Interviewer: A methionine on a helix sits amid this site on a bacterial acyl-CoA thioester hydrolase, and our binder is a nanobody.

The target: MSIKLNKDEYKIFYPMQTRWADNDIYGHVNNVQYYAYFDSAVNRYLIEKGGLNIHDDGIVGFVVESKCQYFSPIAYPQTIHIGLRVLRLGNSSVTYEIGIFVEGETLPSAQGHFVHVFVDKQTNKSTAIPKNIHTALNMIQID

The starting binder: QVQLVESGGGLVQPGRSLRLSCAASGYTISRYAVAWYRQAPGKQRELVASITSGGSTDYADSVKGRFTISRDNGKNTVYLQMNSLKPEDTAVYYCNVVFPDYWGQGTQVTVSS

Predicted starting complex, target first:
């Protein structure tokens, strides 16, 4: 089911400038680059709001599933906005929904999801989401 | 011009209560999550409590059962009721709207005999 989520459906946005190098030979941002946009927005949220310390934390979120649907191309030098929300928040896992919007647009050029499972780096087993991160993720969960 | 203004801090004895307010102007906060953070001297800022636009709340373990976050969208204001205060609750308390990431100036809470 390919329902486009309007900009109003997302809980936070990160602006991002597309780069010359993001375009492929056909003049548009390569589809692989969209996952880099997703990853950047998710990790920025975890660091800035969740207090994730990438150098000191023994628990890390691993992407176990990703999906991107492409509705219209984007290209350098457009400015895009990456919308983020949490669809499901469990004890050890979270499903993010992500939308890519060209500046000034209310319908997405692309949308998708990431699923993180939080893992103890020493044991390599799934573990509870750290409380500070869980609380931050709850702030952007769907109603 | 967007402003978030915290109030209600002060010096109190252990075991007492305070109620912090975060009043927003220039921006309607009802659509977004609001959080209280605190920062004690020499420590990193920590998330204390959050409330979503739908009213769902969450708390740090250190304050759960003692602190209650609430919102009054009609007054464009978020509150933090702090009961059974302890010396370790001493910090500057900050209000934050998750998007577009506005912060207040902070209000000092000091819990001391």
């Amino acid at each position: 089911m390919s329902i486009k989520l309007n900009k109003d459906e997302y809980k936070i946005f990160y602006p991002m400038q597309t780069r010359w190098a993001d375009n492929d030979i056909y003049g548009h941002v390569n589809n692989v680059q969209y996952y880099a946009y997703f990853d950047s927005a998710v990790n920025r949220y975890l660091i800035e709001k969740g207090g994730l310390n990438i150098h000191d934390d023994g628990i890390v979120g691993f992407v176990v599933e990703s999906k991107c649907q492409y509705f219209s191309p984007i290209a350098y030098p457009q400015t895009i906005h990456i919308g983020l929300r949490v669809l499901r928040l469990g004890n050890s896992s979270v499903t993010y929904e992500i939308g890519i919007f060209v500046e000034g647009e209310t319908l997405p050029s692309a949308q998708g999801h990431f699923v993180h499972v939080f893992v103890d780096k020493q044991t390599n087993k799934s573990t509870a989401i750290p409380k500070n991160i869980h609380t931050a993720l709850n702030m952007i969960q769907i109603d | 011009q967007v402003q978030l203004v915290e109030s209600g801090g002060g010096l109190v004895q252990p075991g007492r209560s305070l109620r912090l307010s975060c009043a927003a102007s220039g921006y309607t906060i009802s659509r977004y999550a609001v959080a209280w953070y605190r920062q004690a001297p020499g420590k990193q800022r920590e998330l204390v409590a959050s409330i979503t636009s739908g009213g769902s709340t969450d708390y740090a373990d250190s304050v759960k059962g003692r602190f209650t976050i609430s919102r009054d969208n009609g007054k464009n204001t978020v509150y933090l009721q702090m009961n059974s205060l302890k010396p370790e609750d001493t910090a500057v308390y900050y209000c934050n709207v998750v998007f577009p990431d506005y912060w207040g100036q902070g209000t000092q809470v000091t819990v001391s005999s």

What does that methionine meet?

Designer: Target M139 lies against binder A33 and S50, numbering sequentially along each chain rather than by an antibody scheme. Every structure and outcome here is computed, with nothing measured in a lab.

Interviewer: True or false: S56R/F99Y would cost the binder some binding.

Designer: False; predicted binding rises greatly, making this the current lead. In CDR2, S56 only grazes target N138. Arginine hydrogen-bonds to N138 and the backbones of N138 and Q141, and forms a salt bridge with the target's terminal D143. In CDR3, either ring at 99 rests on target I12 and F13. Arginine's reach and charge probably explain the gain, though neither substitution is isolated.

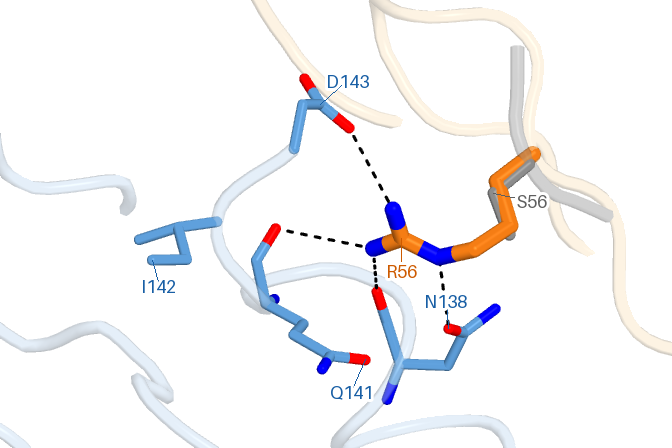
S56R beside target N138, Q141, I142 and D143, with the old side chain gray, the new orange and target residues blue. Each close-up shows one of several predicted models, with close polar atoms joined by dashes; the text goes by what most predictions agree on, which may be fewer bonds.

Interviewer: Is the binder improved by R56K/V98T?

Designer: It appears not; modelled binding worsens. Lysine keeps only a hydrogen bond to target N138. In CDR3, V98 skirts a largely nonpolar patch including target I12, Y45 and I140, while the more polar threonine settles against M139. Either change could be responsible.

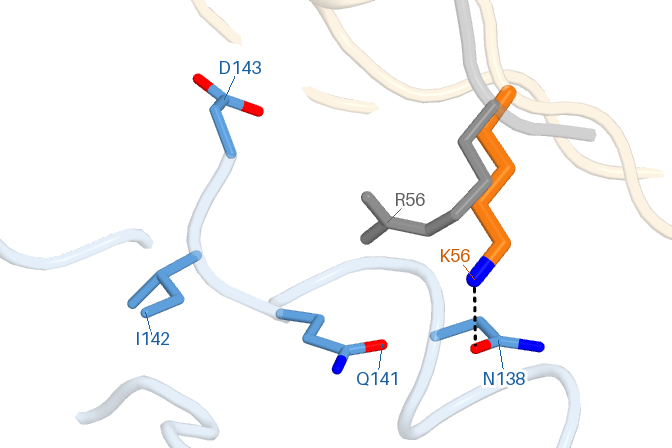
R56K with target N138, Q141, I142 and D143.

Interviewer: How would T52I/R56Q change engagement with the target?

Designer: It weakens predicted engagement. Isoleucine at CDR2 position 52 touches target M139 just as threonine does. Glutamine, shorter than arginine and uncharged, finds no lasting partner, so losing the bonds to the target's tail is the likelier cause.

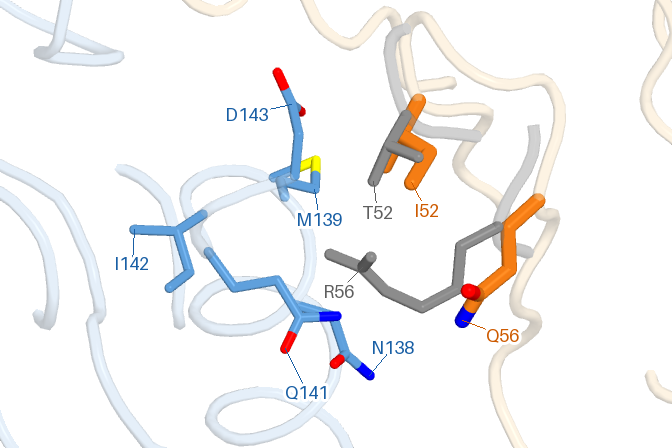
T52I/R56Q with target N138, M139 and Q141 to D143.

Interviewer: Would R56K/D101E bind any differently from the current lead?

Designer: No, essentially no differently in the prediction, so the lead stays. Lysine loses the salt bridge to target D143 but makes hydrogen bonds with N138 and the I142 backbone, while binder S50 gains two. Either acid at CDR3 position 101 pairs with target K49. Lysine can apparently serve at 56, which casts suspicion on V98T earlier.

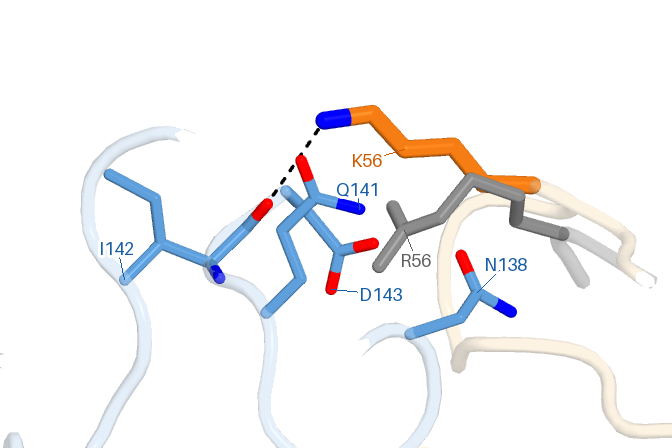
R56K near target N138 and Q141 to D143.

Interviewer: How does Y99W/D101E look for binding?

Designer: Poor; computed binding deteriorates. Tryptophan keeps tyrosine's contacts with target I12 and F13 and adds K11, and glutamate still pairs with K49. The contacts don't explain the loss, though D101E's presence in a neutral variant suggests the larger ring fits less well.

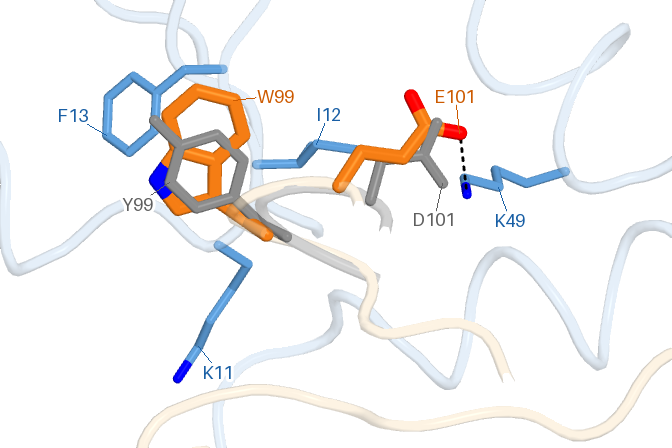
Y99W/D101E with target K11, I12, F13 and K49.

Interviewer: True or false: G54R/V98A would cost some binding.

Designer: True, predicted binding drops. Arginine in CDR2 leans on target D143, which glycine hardly reaches. Alanine brushes target I12 and M139 but gives up valine's light touches on K11, Y45, K49 and I140. It may leave that space underfilled, although the arginine could also contribute.

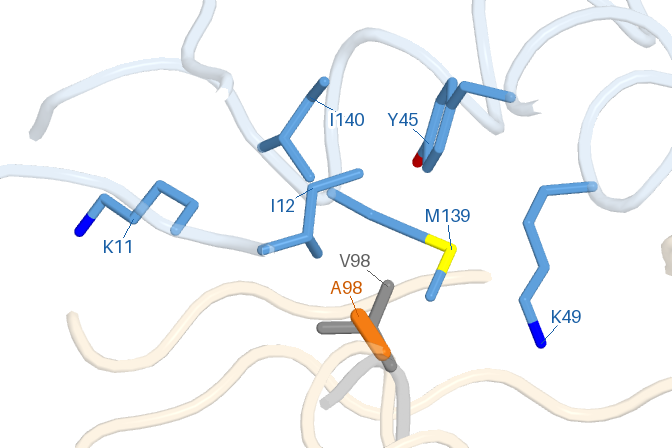
V98A among target K11, I12, Y45, K49, M139 and I140.

Interviewer: Does G54K/T57S improve the binder?

Designer: It appears so; modelled binding improves, and this becomes the current lead. Unlike glycine, lysine lies against target D143, where a positive charge plausibly suits the acid. CDR2 position 57 only skims target N138 either way. Binder S50 also gains hydrogen bonds to target N138 and the T135 backbone, so the benefit may be partly indirect.

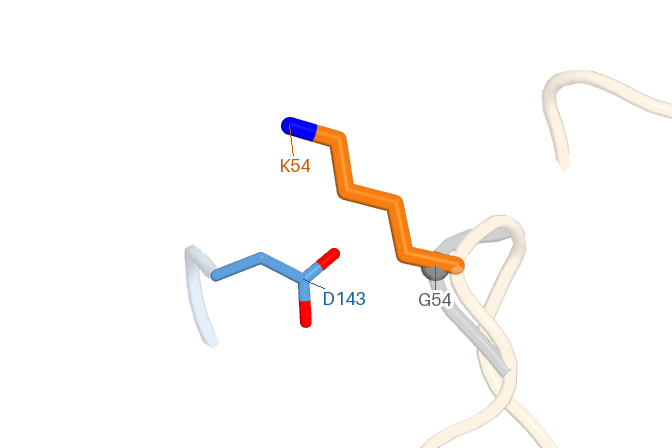
G54K beside target D143.

Interviewer: How would K54G/Y99S change engagement?

Designer: Engagement is expected to weaken. Glycine nearly lets go of target D143, and binder S50 loses its new hydrogen bonds. Serine at 99 still meets target I12 but, lacking a ring, no longer covers F13. Both substitutions remove contact, so both may matter.

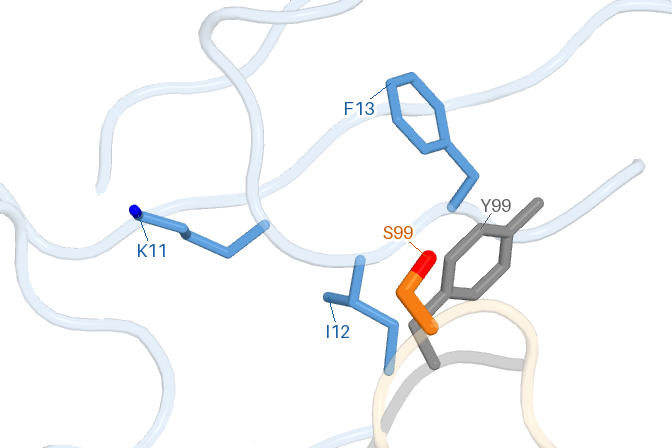
Y99S with target K11, I12 and F13.

Interviewer: Would Y59R/Y99F bind any differently?

Designer: No, predicted binding is about the same, and the lead is unchanged. CDR2 position 59 only brushes target T135 with either side chain. Phenylalanine covers target I12 and F13 as tyrosine does, suggesting the ring matters more than its hydroxyl.

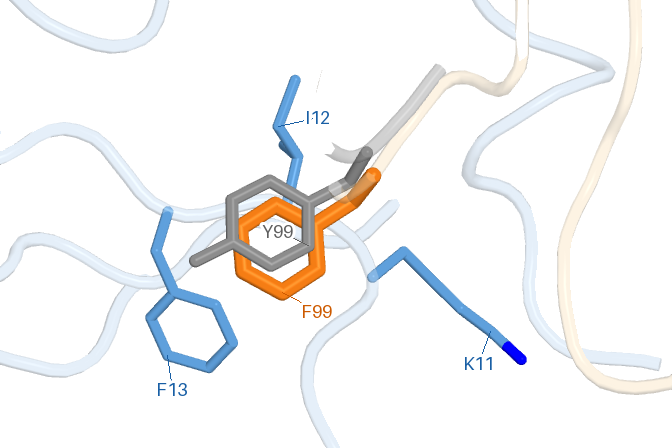
Y99F with target K11, I12 and F13.

Interviewer: How does K54G/R56S look?

Designer: Very poor; computed binding falls sharply. Glycine and serine scarcely reach the target, giving up the salt bridge to D143 and the hydrogen bonds along N138, Q141 and I142. That tail, with its acid and available backbone oxygens, seems to favor long, positive side chains.

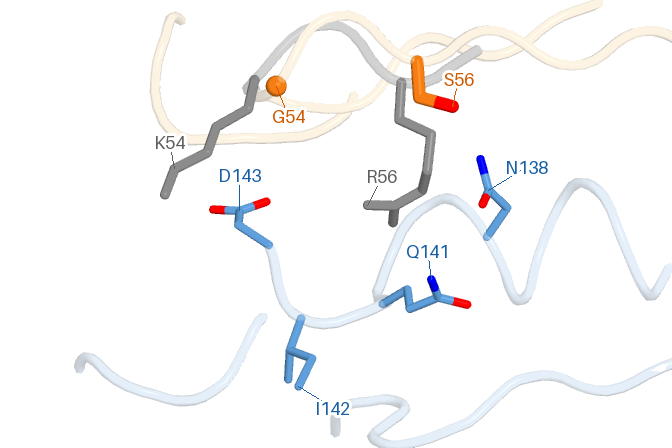
K54G/R56S with target N138, Q141, I142 and D143.

Interviewer: True or false: R31K/T52S would cost some binding.

Designer: False; it gains predicted binding and becomes the current lead. CDR1 position 31 has no stable target contact either way. At 52, threonine's contact with target N138 gives way to a serine hydrogen bond with D143, which binder S53 now also bonds. The smaller side chain may let the loop settle, though R31K cannot be discounted.

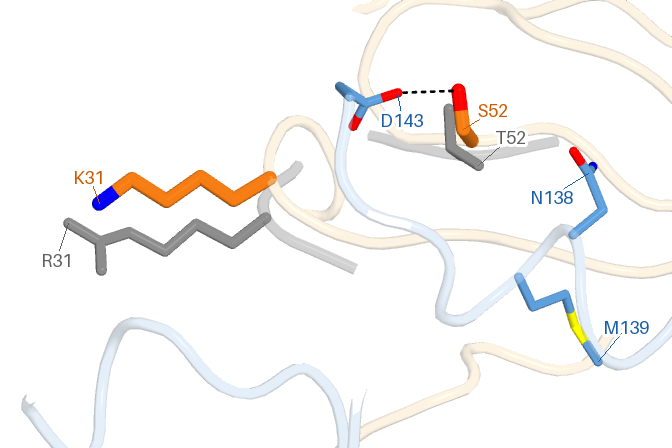
R31K/T52S with target N138, M139 and D143.

Interviewer: Is the binder improved by S50L/S57R?

Designer: It appears not; modelled binding is far worse. Leucine in CDR2 presses on target T135, N138 and M139 but cannot make serine's hydrogen bonds to the first two. Arginine at 57 loses even the faint contact with N138. Binder Y37, R56 and D58 each lose a hydrogen bond, though D58 gains another, perhaps because added bulk shifts the interface.

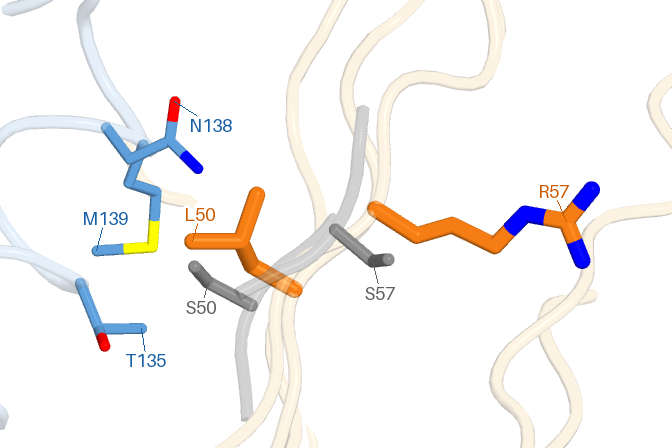
S50L/S57R with target T135, N138 and M139.

Interviewer: How would S50N/V98M change engagement?

Designer: It greatly weakens predicted engagement. Asparagine keeps the bond to the target's T135 backbone but loses the one to N138. Methionine extends valine's contact with target M139 to I12 and Y45, yet binder R56 and D58 each lose a hydrogen bond. Larger residues here may crowd the surfaces apart.

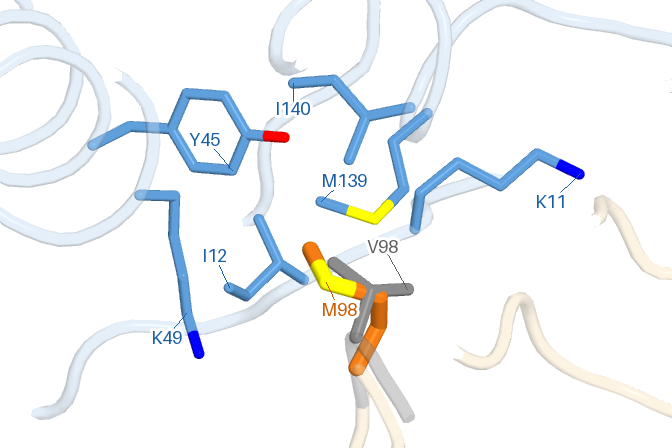
V98M among target K11, I12, Y45, K49, M139 and I140.

Interviewer: Would R56L/D101V bind any differently from the current lead?

Designer: Yes, far more weakly, by prediction. Leucine retains only a hydrogen bond from its backbone to target N138, and valine loses hold of target K49. Nonpolar side chains cannot replace the salt bridges to D143 and K49, and the two losses can't be separated.

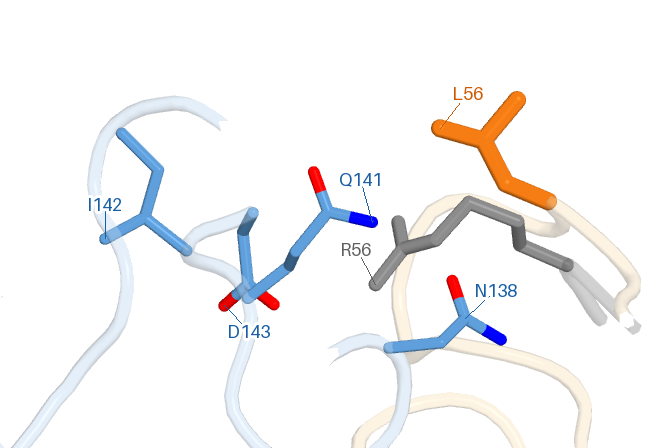
R56L with target N138, Q141, I142 and D143.

Interviewer: How does S53K/D58L look for binding?

Designer: Very poor; expected binding deteriorates steeply. Both sit in CDR2. Lysine loses serine's bond to target D143, so positive charge near that acid is not enough. D58 forms a salt bridge with target K131 and hydrogen-bonds to H134 and the T135 backbone, whereas leucine merely rests on N138 and M139, probably a poor exchange.

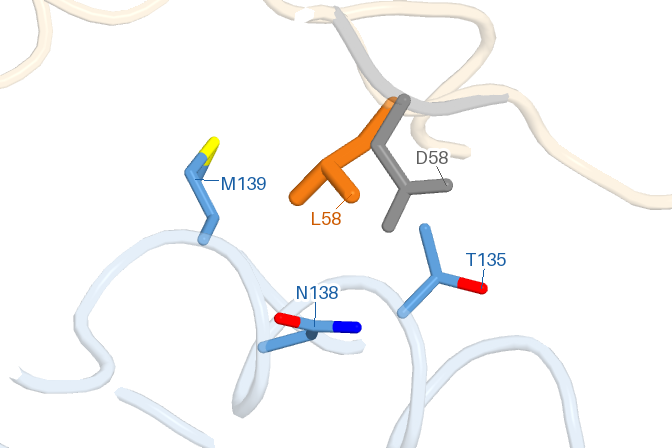
D58L with target T135, N138 and M139, the old binder overlaid on the new pose.

Interviewer: Which design comes out best?

Designer: The one carrying R31K/T52S/G54K/S56R/T57S/F99Y, predicted to bind far better than the start, with a confidently modelled interface.

Its sequence: QVQLVESGGGLVQPGRSLRLSCAASGYTISKYAVAWYRQAPGKQRELVASISSKGRSDYADSVKGRFTISRDNGKNTVYLQMNSLKPEDTAVYYCNVVYPDYWGQGTQVTVSS

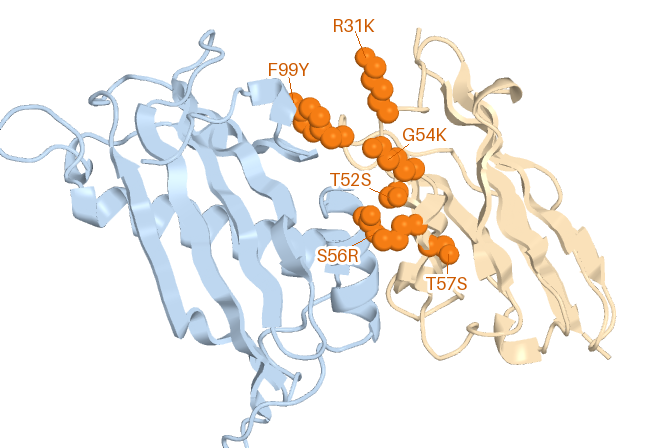
The final complex, target pale blue and binder pale orange, with side chains that differ from the start as orange spheres.

Interviewer: What does this target want from a binder?

Designer: The predictions favor a polar CDR2 gripping the target's last helix and tail. That means a long, positive residue at 56, preferably arginine, with lysine at 54 and serines at 52 and 53 around target D143. Binder S50 and D58 hydrogen-bond along the helix, while A33, A35 and V98 surround target M139. In CDR3, they favor phenylalanine or tyrosine at 99 against target I12 and F13, and an acid at 101 facing K49.

Because the substitutions come in pairs, each preference is an inference. Still, the predictions argue against enlarging binder position 50, replacing V98, putting tryptophan or serine at 99, or removing the charges at 56, 58 and 101.